# Designing a Minibinder Against Cupin

The target is Cupin: MKVNVDDISGTLVKDNETYVVFDNTTLNKLILSKTILYPEKSTTGHKHPGQEEIYHFVHGHGTIEVDALTQEVSPGSIVLINDGAFHRVHNVSSYENLVFVCIFDGKRDH

The starting binder is: GELEELERIAQEIVDLAYEYGGKRFARSSRRSFQEFIASDASFEEKREKLLRTREKMRELVEESR

This is the structural model for those sequences.
């Protein structure tokens, strides 16, 4: 199955004032997710014990916090999140979405 | 004029982005503001949002010291 970042053939799992999130659950062990993070918004900071994540940024620019390290992200940035690491994404723009794709093992938490 | 003011604010943002995250981050920032300045938004909306982004970039640079 091939998808494109414009449409990952996912189910809408979040739609609020912060972001829109789609999950493609075609695979058994991995979830492919896409997030459209609205201007000036940040994701909720989380740790996911037993779960590794890959973030791939495709549009916009911002920062990602991984434990104590905050780094810039822009299109082409790929960030590896180890099992149990805290992570949070910030959109620094007041006018443009920050769009990224995630791959993670396991299931989406509540 | 209005365009020159918007471009001046945006260039300050790009300079801060370069200081914070280097050439790649600054390039993304430049592309972003160029698209926004060219959009249908009003001058006042463009000016306000660029000023807010500049403030956020100033905070990022200060925190990185």
């Amino acid at each position: 199955m091939k998808v494109n970042v414009d449409d990952i053939s996912g189910t809408l799992v979040k739609d609020n004032e912060t972001y829109v999130v789609f999950d493609n659950t075609t695979l058994n062990k991995l979830i492919l997710s896409k997030t459209i993070l609205y201007p000036e918004k940040s994701t909720t900071g989380h740790k996911h014990p037993g779960q590794e994540e890959i973030y791939h940024f495709v549009h916009g620019h911002g920062t990602i916090e991984v434990d104590a390290l905050t780094q810039e992200v822009s299109p082409g940035s790929i960030v590896l999140i180890n099992d149990g690491a805290f992570h949070r994404v910030h959109n620094v723009s007041s006018y443009e979405n920050l769009v990224f794709v995630c791959i993670f093992d396991g299931k989406r938490d509540h | 004029g209005e365009l020159e003011e918007l471009e001046r604010i945006a260039q300050e943002i790009v300079d801060l982005a370069y200081e914070y995250g280097g050439k790649r981050f600054a390039r993304s920032s430049r592309r972003s503001f160029q698209e926004f300045i060219a959009s249908d938004a009003s001058f006042e909306e463009k000016r306000e949002k660029l000023l807010r982004t500049r403030e956020k970039m100033r905070e990022l640079v200060e925190e990185s010291r």

All structures here, and all gains, losses and ties in binding, are computed estimates rather than measurements.

## The rim and the target's Ser74

The starting binder is our first template. One variant changes tyrosine 18 to glutamate and glutamate 48 to aspartate, neither of which steadily touches the target. Carrying these changes, the binder is predicted to bind about as well as the template. The new residues also lack steady contacts, which probably explains the tie, and the template stays.

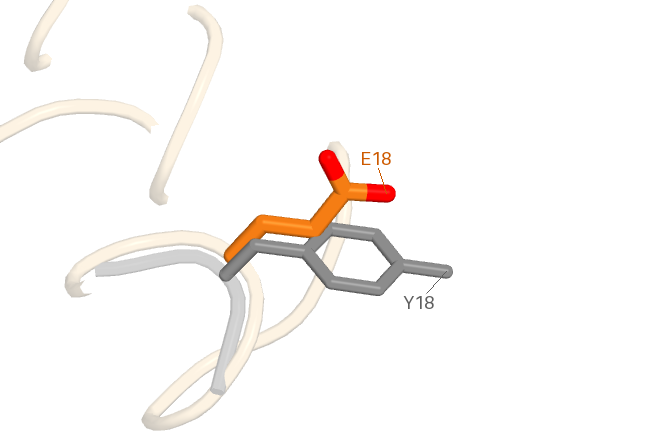
Tyrosine 18 to glutamate, with the old side chain gray and the new one orange; target residues, blue in these close-ups, are too distant to appear. Only one of the repeated predictions is pictured each time, with dashes for its possible hydrogen bonds; the discussion ignores those that don't recur across predictions.

Next come glutamate 12 to glutamine, arginine 24 to asparagine and glutamine 34 to glutamate. Only Arg24 has steady contacts, hydrogen bonding to the target's Ser74 and Pro75 backbone. Following these changes, the target is expected to be bound better. Asn24 only grazes Ser74, but the binder's Phe25 and Ser28 gain packing on the target's Gly62 and His61, respectively. Helix 2 may settle differently, though no single change can be credited. This becomes the template.

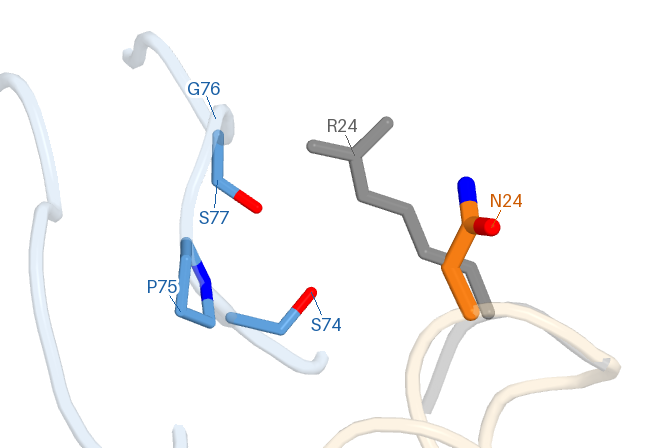
Arginine 24 to asparagine, beside target residues Ser74 to Ser77.

Now asparagine 24 to arginine, at the fringe of the target's Ser74, is paired with alanine 41 to lysine, in a loop without steady target contact. The sequence containing both is predicted to bind far more loosely. Arg24 regains its bond to the target's Pro75 backbone, but the new packing by binder residues 25 and 28 disappears, perhaps outweighing it. The template stays.

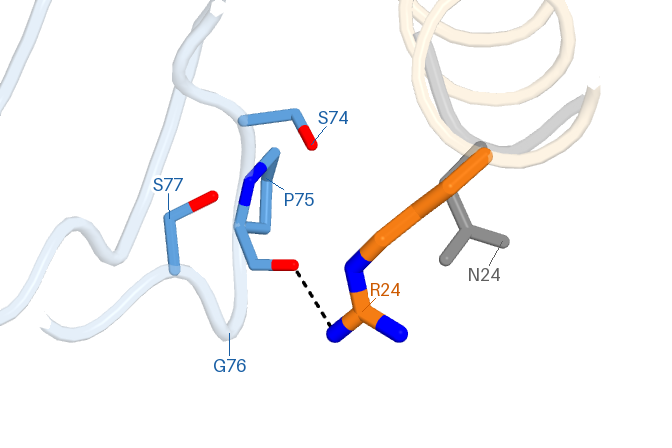
Asparagine 24 to arginine, near the target's Ser74, Pro75, Gly76 and Ser77.

Another variant repeats asparagine 24 to arginine and alanine 41 to lysine, adding glycine 1 to serine at the binder's noncontacting tip. The modelled binder now engages the target much less readily than the template. No reliable pose emerges, so contacts cannot explain the drop.

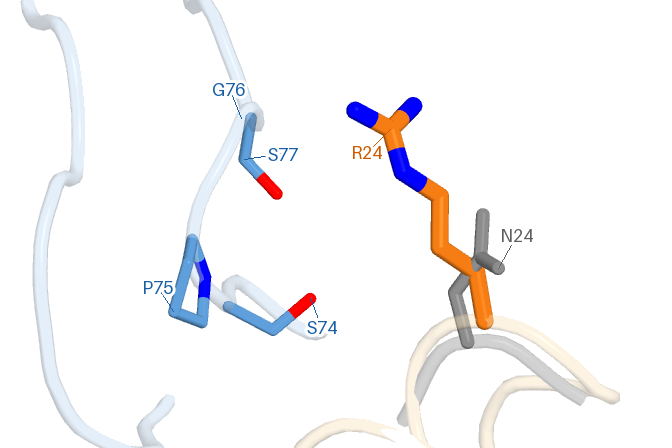
Asparagine 24 to arginine in the Ser1 variant, with target residues Ser74 to Ser77.

## The face toward His61 and Tyr95

Consider tyrosine 20 to proline, serine 32 to glutamine and arginine 52 to lysine. Tyr20 rests on the target's Thr63 and Glu72, Ser32 hydrogen bonds to its Glu96, and Arg52 forms a salt bridge with its Glu40. Predicted binding after these changes deteriorates sharply, and the placement is uncertain. Proline, lacking a backbone NH, may disrupt helix 1, but the other changes could contribute.

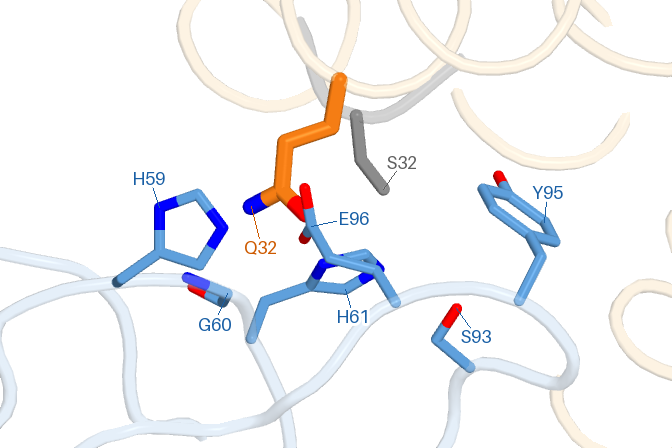
Serine 32 to glutamine, overlaid on the template's pose near the target's His61, Tyr95 and Glu96.

The same template receives phenylalanine 25 to leucine, serine 28 to arginine and lysine 49 to arginine. Phe25 covers the target's His61, Gly62 and Glu72, Ser28 meets His61, and Lys49 lies against the target's Ser94 and Tyr95. With these changes, the binder is predicted to be severely impaired, with no dependable pose. Losing a flat ring and crowding a small site are both plausible causes.

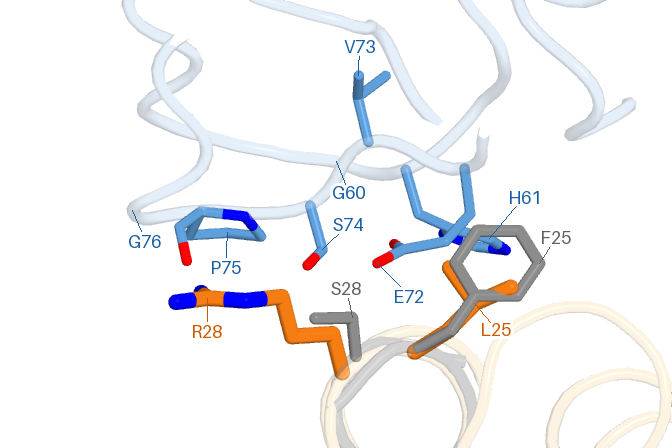
Phenylalanine 25 to leucine and serine 28 to arginine, on the template's pose by the target's His61 and Glu72.

We then change phenylalanine 33 to methionine, phenylalanine 36 to leucine and methionine 57 to threonine. Phe36 packs against the target's Tyr95, which Phe33 only brushes; Met57 lightly touches the target's His61 and Val92. The target is expected to be bound far worse, and the model cannot place the binder confidently. Removing two rings may weaken both the fold and the seat for Tyr95.

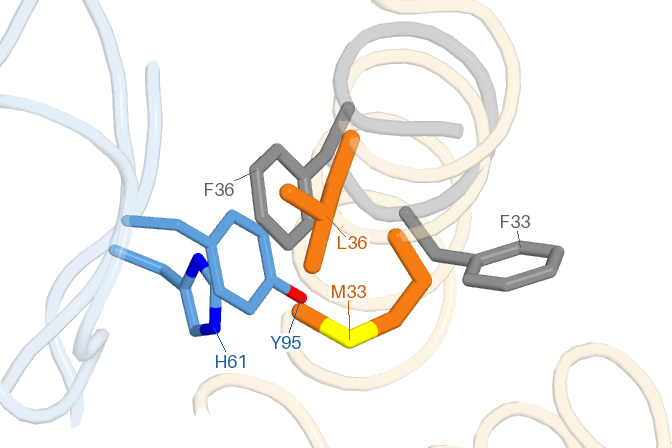
Phenylalanine 33 to methionine and phenylalanine 36 to leucine, on the template's pose near the target's His61 and Tyr95.

The next variant combines asparagine 24 to arginine, glutamate 34 to glutamine and alanine 41 to leucine. Of the old residues, only Asn24 reaches the target, faintly, at Ser74. This sequence is predicted to bind more loosely. Arg24 merely grazes Ser74, and binder residues 25 and 28 again lose their added packing, a likely cost despite new hydrogen bonds elsewhere. The template stays.

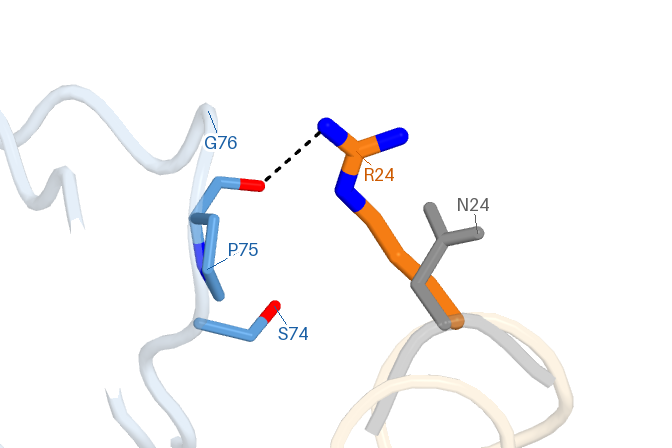
Asparagine 24 to arginine, beside the target's Ser74, Pro75 and Gly76.

Take phenylalanine 25 to isoleucine, glutamate 35 to alanine and lysine 49 to leucine. Phe25 and Lys49 pack around the target's His61 and Tyr95, respectively, while Glu35 sits near its like-charged Glu96. In the model, the binder now binds much less readily and finds no convincing pose. Any relief of repulsion is apparently outweighed, perhaps by poorer packing.

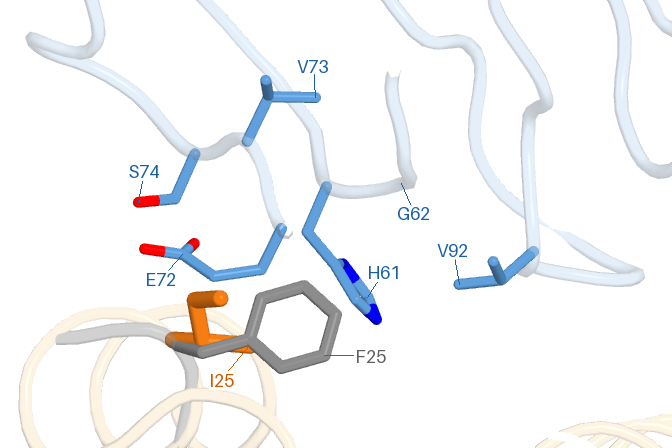
Phenylalanine 25 to isoleucine, on the template's pose among the target's His61, Gly62 and Glu72.

Another set is phenylalanine 25 to methionine, lysine 49 to glutamine and arginine 52 to valine, altering those same two packing sites and the salt bridge to the target's Glu40. Computed binding deteriorates greatly, with no trustworthy pose. Valine cannot pair with a carboxylate. Every replacement of Phe25 has also fared badly, but always alongside a change at Lys49, so their effects cannot be separated.

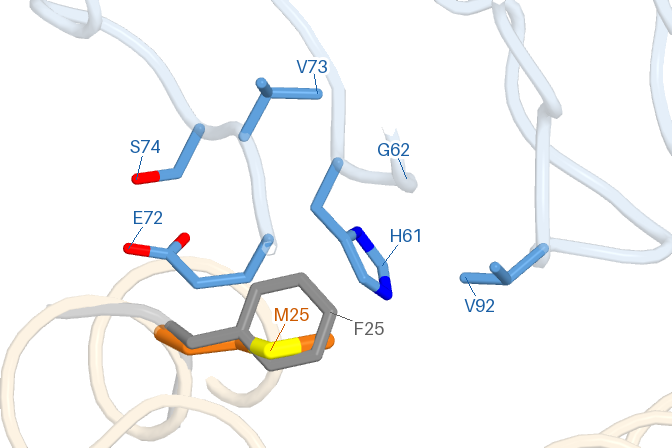
Phenylalanine 25 to methionine, on the template's pose near the target's His61, Glu72 and Ser74.

On helix 3 we change leucine 50 to tryptophan, lysine 56 to aspartate and methionine 57 to phenylalanine. Leu50 packs on the target's Tyr95 and Lys56 on its Val92, while Met57 skims its His61 and Val92. Carrying these, the binder is predicted to be greatly impaired, and its position is unresolved. The larger rings may not fit, and aspartate lacks lysine's long nonpolar stem.

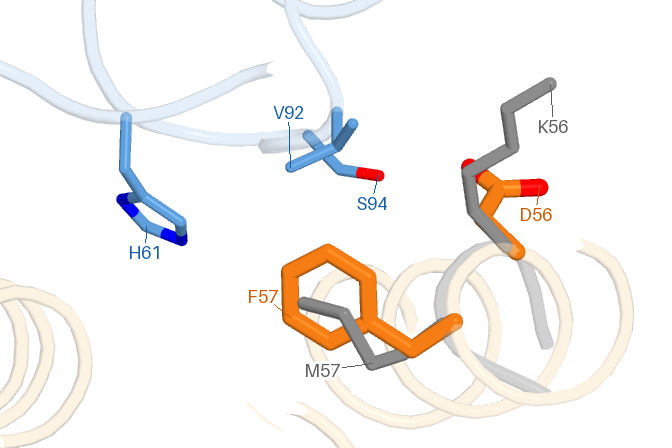
Lysine 56 to aspartate and methionine 57 to phenylalanine, on the template's pose by the target's His61, Val92 and Ser94.

## Helix 2 and its neighbors

Now come serine 29 to asparagine, phenylalanine 33 to leucine and arginine 52 to aspartate. On the target, Ser29 touches His61, Phe33 brushes Tyr95, and Arg52 pairs with Glu40. Following these changes, the target should be bound far worse, by prediction, and no clear pose appears. Aspartate plausibly turns attraction to Glu40 into repulsion. The template is unchanged.

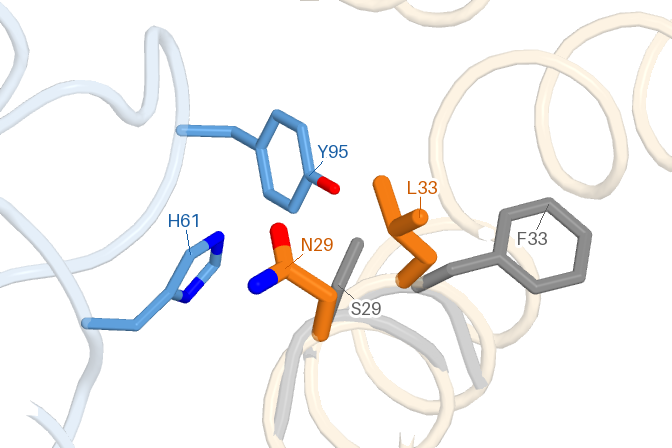
Serine 29 to asparagine and phenylalanine 33 to leucine, on the template's pose near the target's His61 and Tyr95.

We revisit asparagine 24 to arginine, near the target's Ser74, and the noncontacting alanine 41 to lysine, adding serine 29 to leucine against the target's His61. This sequence is predicted to bind far more tightly. Leu29 packs on His61 and makes a backbone hydrogen bond to it, the binder's Ser28 bonds to it too, and Arg24 recovers both original hydrogen bonds. The other two changes alone fared badly, so Leu29 makes the difference here, probably by giving the histidine ring a broader nonpolar surface. This becomes the template.

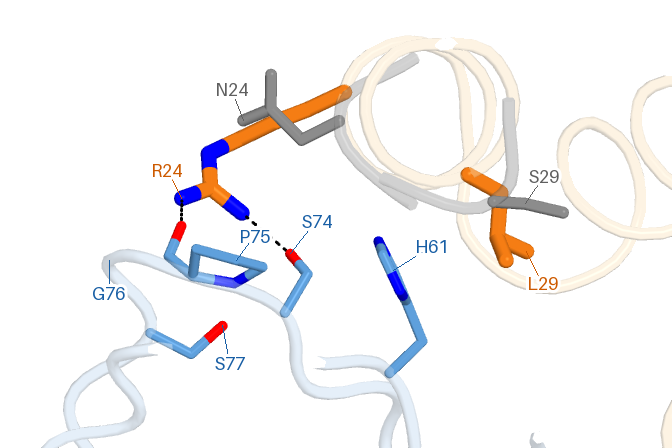
Asparagine 24 to arginine and serine 29 to leucine, with the target's His61, Ser74 and Pro75.

Next are leucine 29 to isoleucine, against the target's His61, and phenylalanine 33 to glycine, where the ring now packs on the target's Tyr95. The modelled binder now binds more readily. Ile29 keeps the packing but loses the backbone bond. Gly33 makes a backbone hydrogen bond to Tyr95, and the binder's Leu50 and Thr53 gain packing on that ring. Glycine may make room for the tyrosine, though the two changes are not tested apart. Both enter the template.

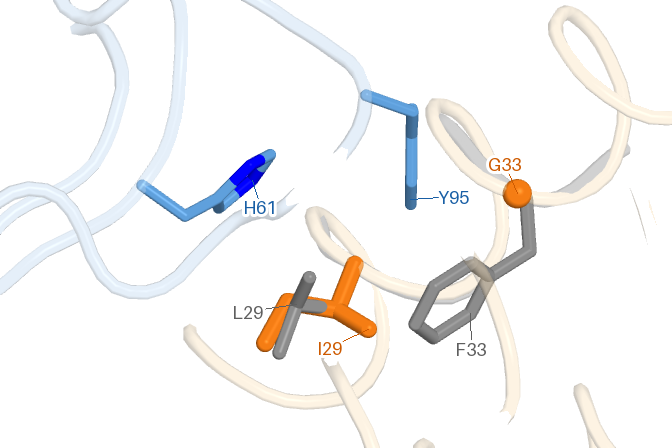
Leucine 29 to isoleucine and phenylalanine 33 to glycine, beside the target's His61 and Tyr95.

Then come phenylalanine 36 to methionine, on the target's Tyr95, and arginine 52 to lysine, opposite its Glu40. Predicted binding deteriorates steeply. Met36 still meets Tyr95 and Lys52 keeps the salt bridge, but helix 2 loses contacts with the target's Ser74 and His61, and the binder's Glu35 nears the target's Glu96. A small shift of the helix may be responsible. The template stays.

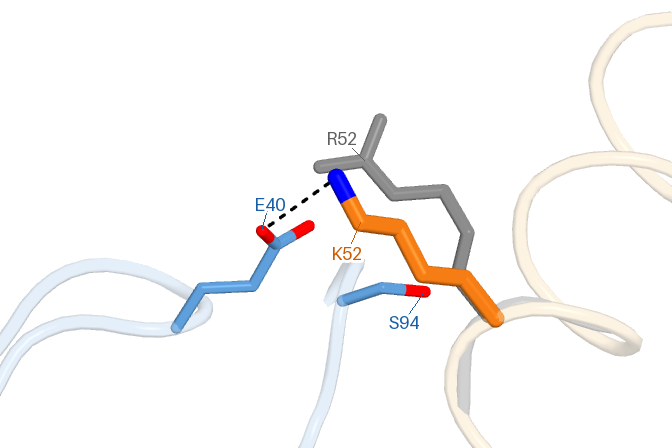
Arginine 52 to lysine, with the target's Glu40 and Ser94.

A further variant changes isoleucine 29 to tyrosine and phenylalanine 36 to isoleucine, which pack on the target's His61 and Tyr95, respectively. Carrying both, the binder is predicted to be strongly impaired. It adopts a different pose, with both new residues against Tyr95. Tyrosine may be too bulky for the site beside His61.

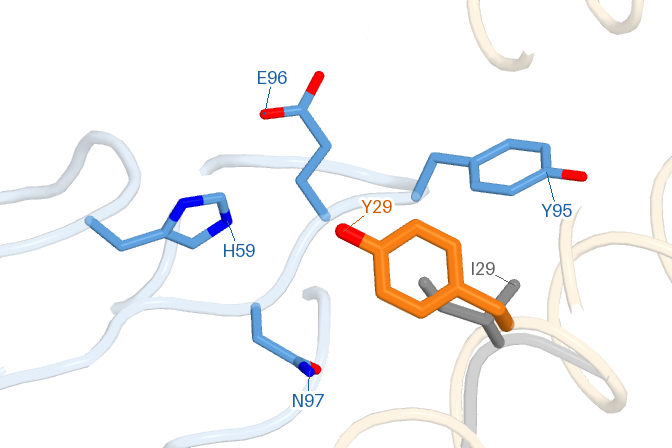
Isoleucine 29 to tyrosine, with the old binder laid onto the new pose near the target's His59, Tyr95, Glu96 and Asn97.

## What the target wants

The best design carries Gln12, Ile29, Gly33, Glu34 and Lys41, with Arg24 restored, and is predicted to bind far better than the starting binder: GELEELERIAQQIVDLAYEYGGKRFARSIRRSGEEFIASDKSFEEKREKLLRTREKMRELVEESR

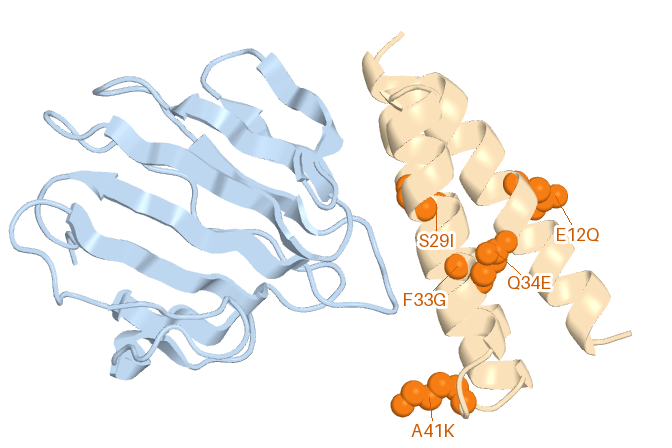
The final complex, with the target pale blue, the binder pale orange and side chains differing from the start as orange spheres.

The predictions favor a close fit around the target's His61 and Tyr95. For His61, they favor leucine or isoleucine at binder position 29, flanked by aromatic Phe25 and small, hydrogen-bonding Ser28. For Tyr95, they favor room at Gly33, a hydrogen bond from Ser32, and packing from Phe36, Lys49, Leu50 and Thr53.

Around these sites, the favored design keeps Arg52 opposite the target's Glu40, Tyr20 on its Thr63 and Glu72, and nonpolar Met57 and Leu60 on its Val92. Arg24, bonding to the target's Ser74 and Pro75, is favored only alongside an aliphatic residue at 29.

The predictions argue against proline in helix 1, bulky residues at 28, 29 or 50, and replacing Phe25, Phe36 or Arg52. These warnings come from combined changes, so each remains an inference.